Engineer: The target is bacterial ribosomal protein S23: MVSKFQDLHVWQKAHQLVLNIYELTKSFPKDEKFRITEQLLRAVISIPTNIAEGFGRYTTKDYIKFLTIARGSVSEVVYLLLLTKDLNYISKTDYENYLQELEEIGKMINGLINSLKTKSDKS

The starting design is a 78-residue minibinder: EDDKDSVVLKASDFTQEEIDSLKIAFDVSIDGDEITVSMKSNVTFDVINKTFTVDGETYKENKATEYAVDMFAARDHV

Predicted complex (target, then binder):
């Protein structure tokens, strides 16, 4: 049974992604610390942060609002990873693996949003 | 039906093996690309270890069961 945001599978996947991206960025040029590295880390942290924030909301409308923000952050991370691949900071293989993870998280977020909208329509 | 606690998945997001596992964990009705999923009374989920138990038998979760569990959690929480 799920009673805390940590019990959500989508949160667990997003949290692990954050940990993996922190490790990935250790190899980025130090000149990027306050540029791409900072932007990428902020965007990826935003995903589980907004999933957790939405889980704590009282209303379905607020929950969907935060899930929508998390979905936007997924898109931002997808772009920033593409950028790091094109700059040769990460391999094509790493990029493709992370892209697959982000697609999965995005589909899970969409599933939650759709599930909440169906409940709201039946009230 | 309309007031049943159920969630909807897209069959095209999952492999047949994942859908078959979903049928073990939940009551499932499939109509085209729409999978309607309802809770079973004899199933317990361990979301940390990613398993579920049906009548004493333990199975691994897969993508489909993970989606369904999260969807139910979202509906129940608000």
């Amino acid at each position: 049974m799920v009673s805390k945001f940590q019990d959500l599978h989508v949160w667990q996947k997003a949290h692990q992604l954050v940990l993996n991206i922190y490790e990935l960025t250790k190899s980025f040029p130090k000149d990027e610390k306050f540029r791409i590295t900072e932007q990428l880390l902020r965007a990826v942290i935003s995903i589980p942060t907004n999933i957790a924030e939405g889980f704590g909301r009282y209303t379905t409308k607020d929950y969907i609002k935060f899930l929508t923000i998390a979905r936007g952050s997924v898109s931002e991370v997808v772009y920033l990873l593409l950028l790091t691949k094109d700059l040769n900071y990460i391999s094509k293989t790493d990029y493709e693996n992370y892209l697959q993870e982000l697609e999965e998280i995005g589909k899970m977020i969409n599933g939650l949003i759709n599930s909440l909208k169906t409940k709201s329509d039946k009230s | 039906e309309d007031d049943k606690d159920s969630v909807v998945l897209k069959a095209s997001d999952f492999t047949q093996e994942e859908i078959d596992s979903l049928k073990i964990a939940f009551d499932v009705s499939i109509d085209g690309d729409e999978i309607t999923v309802s809770m079973k009374s004899n199933v317990t989920f361990d979301v940390i270890n990613k398993t579920f138990t049906v009548d004493g038998e333990t199975y691994k979760e897969n993508k489909a069961t993970e989606y369904a569990v999260d969807m139910f959690a979202a509906r129940d929480h608000v």

How does it sit?

Analyst: Structures and outcomes here are all computed, not measured, with each effect drawn from comparing predicted interfaces. The binder leans mainly on its second helix. Its E66, V69 and D70 gather around target H9, joined by loop residues V47 and E61. Binder Y67 lies against target E104, K107 and M108, while M71, A74 and R75 continue along that target helix toward K119.

Engineer: What's the binding verdict on the first step, Y67L/M71H/R75Q?

Analyst: Unfavorable: much weaker predicted binding. Leucine loses tyrosine's hydrogen bond to target E104 and only grazes M108. The other swaps give up hydrogen bonds to target S115 and K119. The blame can't be divided, and the start remains the parent sequence.

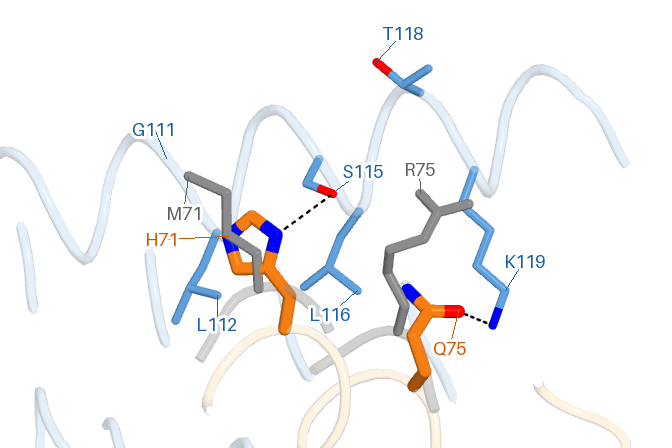
R75Q and M71H near target L112, S115 and K119, with old side chains gray, new ones orange and target residues blue. Throughout, dashed lines are the polar contacts of just the one model drawn; a bond that most other predictions lack is treated as absent in the text.

Engineer: What does Y67H/A74V/V78I do to affinity?

Analyst: It raises predicted affinity, making this the parent sequence. Histidine keeps the hydrogen bond to target E104. V74 adds target L112 to its contacts with Y63 and L116, plausibly filling that hydrophobic patch better. I78 keeps target Y63 but leaves T60.

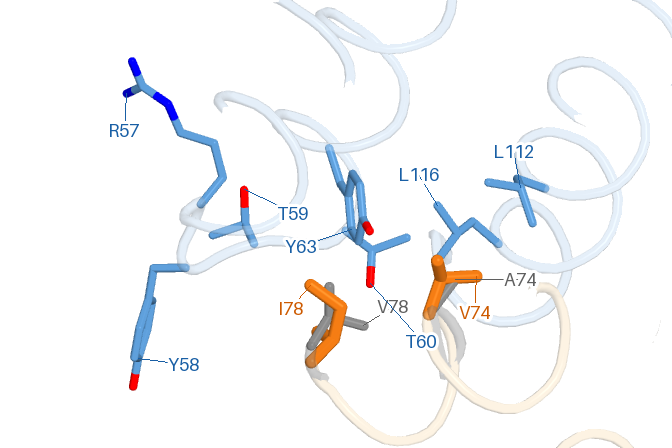
V78I and A74V near target T60, Y63, L112 and L116.

Engineer: Say what M71G/V74A/I78V does to the interaction.

Analyst: It loosens the modelled interaction. Glycine gives up methionine's packing against target G111 and S115 and may make the helix less stable. Alanine loses target L112, although V78 picks up target T59 and L116.

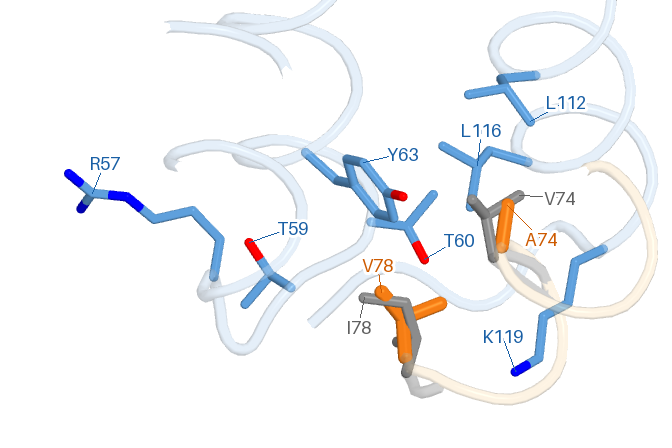
I78V and V74A near target T59, Y63, L112 and L116.

Engineer: Would you expect V47T/H67Y/H77Y to destabilise the complex?

Analyst: No, it is predicted to be stabilised, and this becomes the parent sequence. Threonine, valine-sized but polar, hydrogen-bonds to the backbone of target D7, while its own backbone bonds to target Q12. Y67 regains packing against target E104. Those gains may outweigh Y77 letting go of target F55.

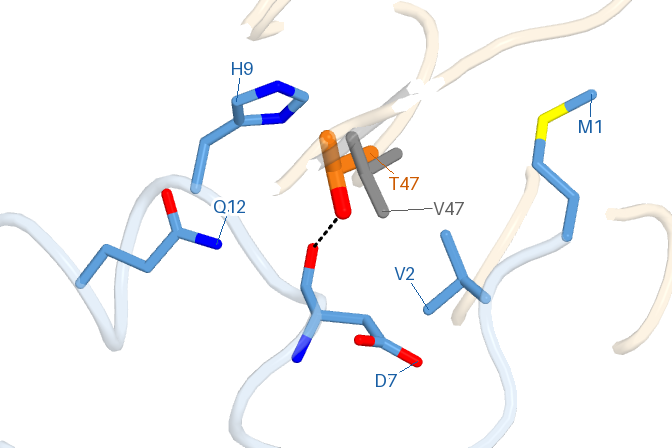
V47T near target D7, H9 and Q12.

Engineer: Suppose someone swaps in T47Q/D70W/R75H. Is that an upgrade?

Analyst: No, a large predicted downgrade, with no reliable placement of the binder. In the parent sequence, D70 hydrogen-bonds to target H9 and the backbone of H9 and V10. Bulky tryptophan probably can't replace that, though the other swaps may contribute.

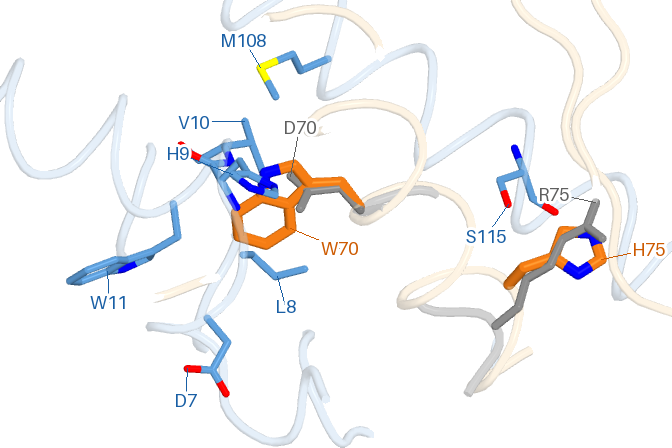
D70W and R75H, overlaid on the earlier pose, near target H9, V10 and S115.

Engineer: What's the verdict on E61A/Y67L/D76F?

Analyst: Unfavorable: weaker computed binding. Alanine drops the loop's hydrogen bond to target H9, and leucine retains only M108 of tyrosine's target partners. F76 finds no lasting contact to compensate.

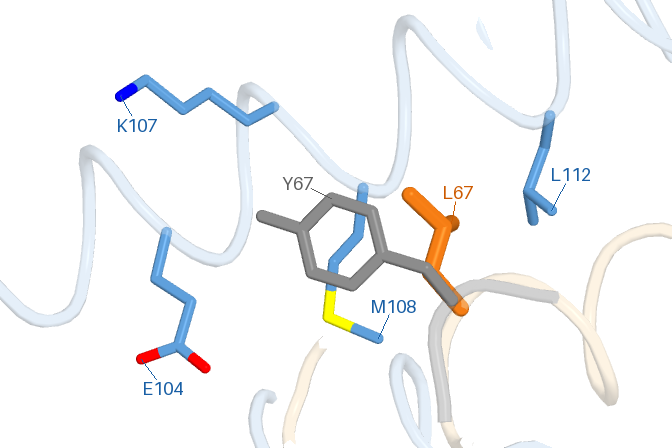
Y67L near target E104, K107 and M108.

Engineer: How does D2E/S21N/I48K affect affinity?

Analyst: It lowers predicted affinity. Binder positions 2 and 21 stay off the interface, and loop residue K48 only brushes target Q12. Binder K50 loses its hydrogen bond to that glutamine, but the contacts explain little more.

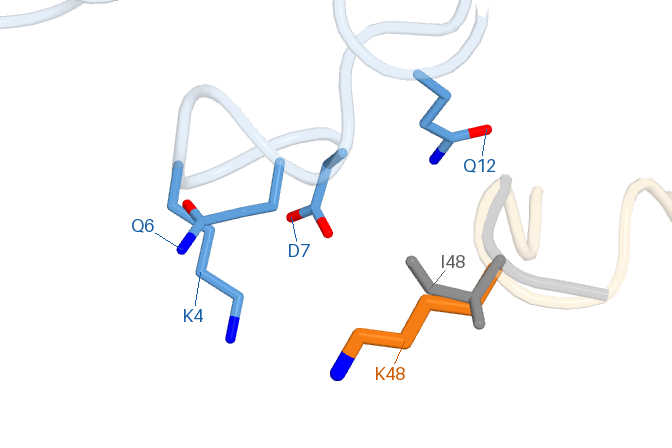
I48K near target Q6, D7 and Q12.

Engineer: Say what S21A/K63Y/R75I does to the interaction.

Analyst: It loosens it in the prediction. The new tyrosine lies against target E104 and M108, but binder Y67 loses its hold on E104, suggesting the rings compete. Isoleucine also lacks arginine's hydrogen bonds to target S115.

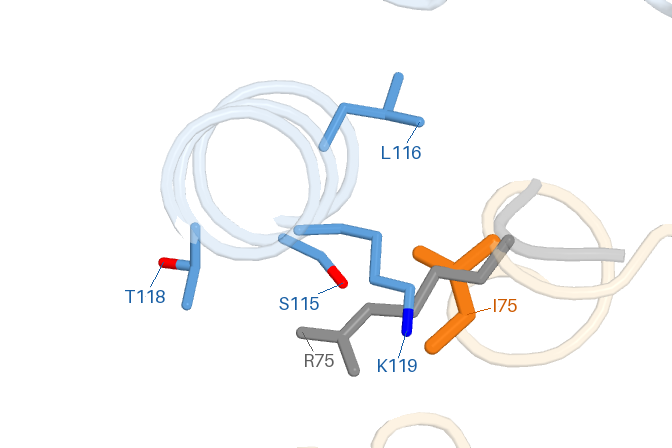
R75I near target S115 and K119.

Engineer: Would T47V/Y67L/R75L destabilise the complex?

Analyst: Yes, it is predicted to be strongly destabilised. Each swap replaces a hydrogen-bonding side chain with a hydrocarbon, removing bonds to target D7, E104 and S115 respectively. Some packing survives at each site, apparently too little to compensate.

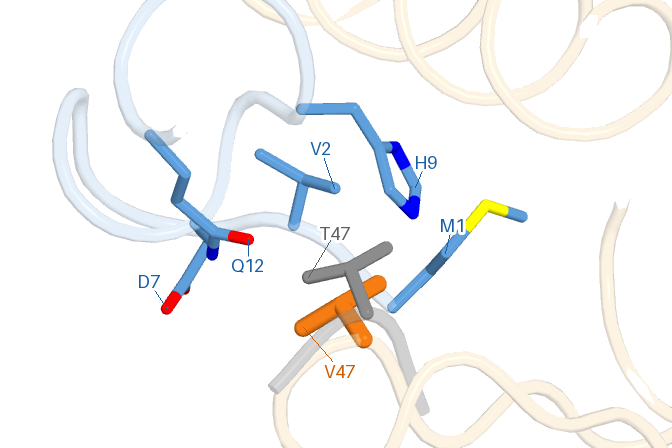
T47V near target D7, H9 and Q12.

Engineer: Suppose the next step is E1W/T47R/E66N. An upgrade?

Analyst: No, a steep computed downgrade. Neutral N66 still bonds to target H9 but loses the salt bridge to K13. R47 keeps target D7 while losing H9 and Q12, perhaps being too long for the site. W1 stays off the interface.

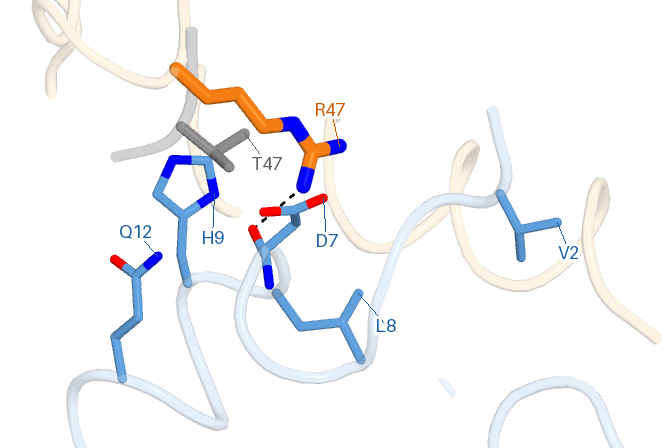
T47R near target D7, H9 and Q12.

Engineer: What's the binding verdict on E1F/E66A/M71L?

Analyst: Unfavorable: far weaker predicted binding. L71 preserves methionine's contacts and adds target L112, while F1 makes no stable contact. A66 loses the salt bridge to target K13, so the missing charge is again a suspect, though no step isolates it.

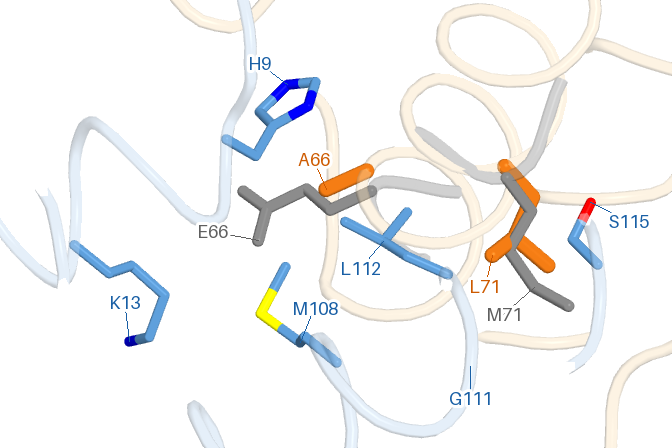
M71L and E66A near target H9, K13, L112 and S115.

Engineer: What does D3H/F45W/I48Y do to affinity?

Analyst: It lowers modelled affinity. W45, on a strand, still rests against target M1, and neither H3 nor Y48 engages the target. Binder T47 loses target D7, H9 and Q12, so larger neighbours may displace its loop.

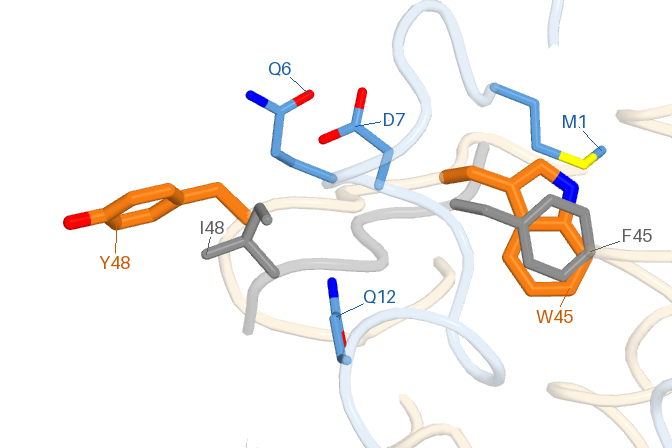
F45W and I48Y near target M1, D7 and Q12.

Engineer: Say what T47V/K63Y/Y67D does to the interaction.

Analyst: It greatly loosens the predicted interaction, leaving no trustworthy pose to read contacts from. Aspartate would put a negative charge near target E104, and valine lacks threonine's hydroxyl, so either could contribute.

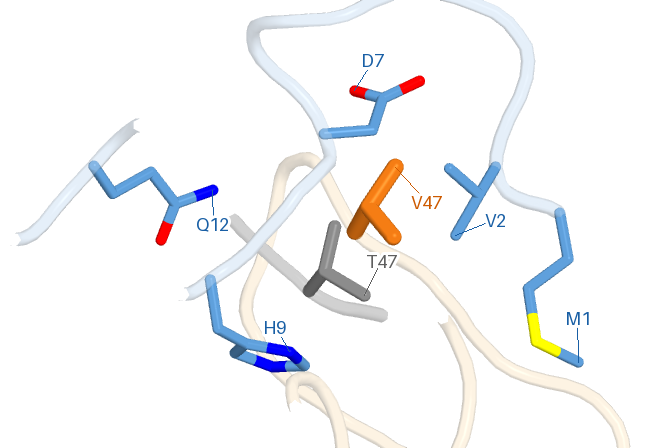
T47V, overlaid on the earlier pose, near target D7, H9 and Q12.

Engineer: Would you expect T47V/V74A/I78V to destabilise the complex?

Analyst: Yes, markedly, according to the prediction. V47 loses the hydrogen bonds to target D7 and Q12, A74 no longer reaches target L112, and V78 leaves target V2, where isoleucine sits in the parent sequence. These reversions support the earlier swaps as a group.

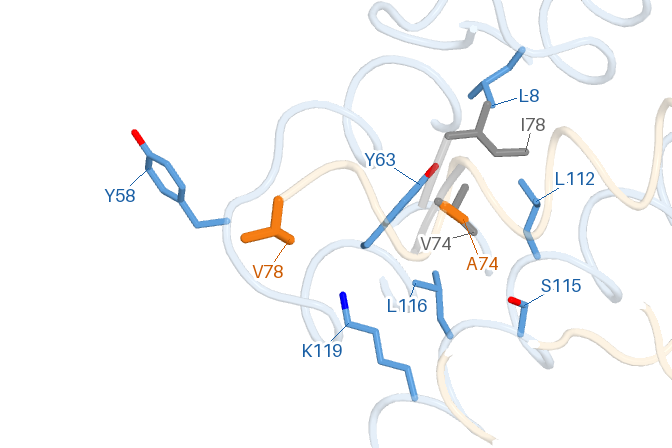
V74A and I78V near target Y63, L112 and L116.

Engineer: Suppose someone swaps in F45R/I48V/K63A. Is that an upgrade?

Analyst: No, a predicted downgrade. Charged R45 loses phenylalanine's hydrophobic contact with target M1, and short A63 scarcely reaches target E104. Elsewhere, binder T47 loses its bond to target D7, and binder D13 its salt bridge to target K107.

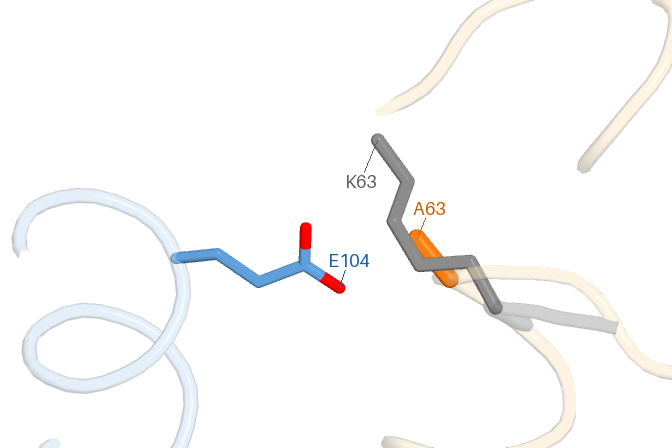
K63A near target E104.

Engineer: What's the verdict on E61Q/V74D/R75I?

Analyst: Unfavorable: much weaker expected binding, with the binder's position uncertain. Aspartate would push a charge among target Y63, L112 and L116, which is probably costly. Isoleucine also can't supply arginine's side-chain hydrogen bonds.

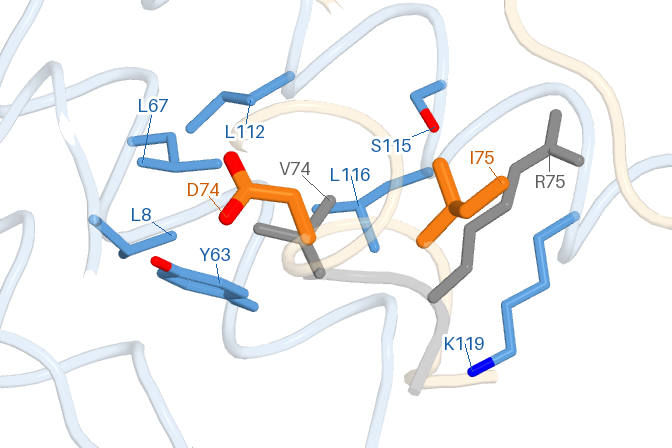
V74D and R75I, overlaid on the earlier pose, near target Y63, L112, S115 and L116.

Engineer: What does E1Q/V43K/F45Y do to affinity?

Analyst: It lowers predicted affinity sharply. Y45 only skims target M1, V2 and H9, and binder T47 loses target D7, H9 and Q12. Q1 and K43 make no lasting target contact. The strand swaps at 43 and 45 may shift the adjoining loop.

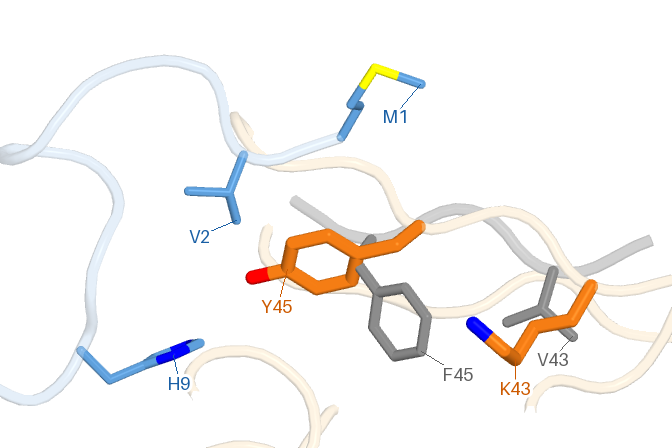
F45Y and V43K near target M1, V2 and H9.

Engineer: Which design comes out best?

Analyst: The predictions favor the parent sequence from the fourth step, carrying V47T/A74V/H77Y/V78I relative to the start: EDDKDSVVLKASDFTQEEIDSLKIAFDVSIDGDEITVSMKSNVTFDTINKTFTVDGETYKENKATEYAVDMFAVRDYI

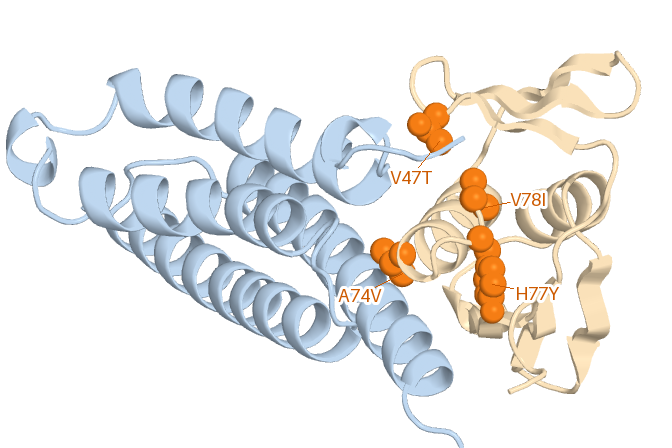
The whole final complex, target pale blue and binder pale orange, with V47T/A74V/H77Y/V78I as orange spheres.

Engineer: What does this target want from a binder?

Analyst: Since swaps come in groups, individual preferences are inferences. Around target H9, the predictions favor a polar network: a small hydrogen-bonding threonine at binder position 47 and acidic side chains at 61, 66 and 70, with E66 pairing with target K13. Binder F45 covers target M1 nearby.

Along the target helix from E104 to K119, they favor a hydrogen-bonding ring at binder position 67, tyrosine or possibly histidine. They also favor a packing side chain such as methionine at 71, a compact hydrophobe like valine at 74, and arginine at 75 to bond with target S115.

They disfavor designs with leucine or aspartate at binder position 67, bulk at 70, a negative charge at 74 or no charge at 66, and those that disturb the strand and loop presenting T47.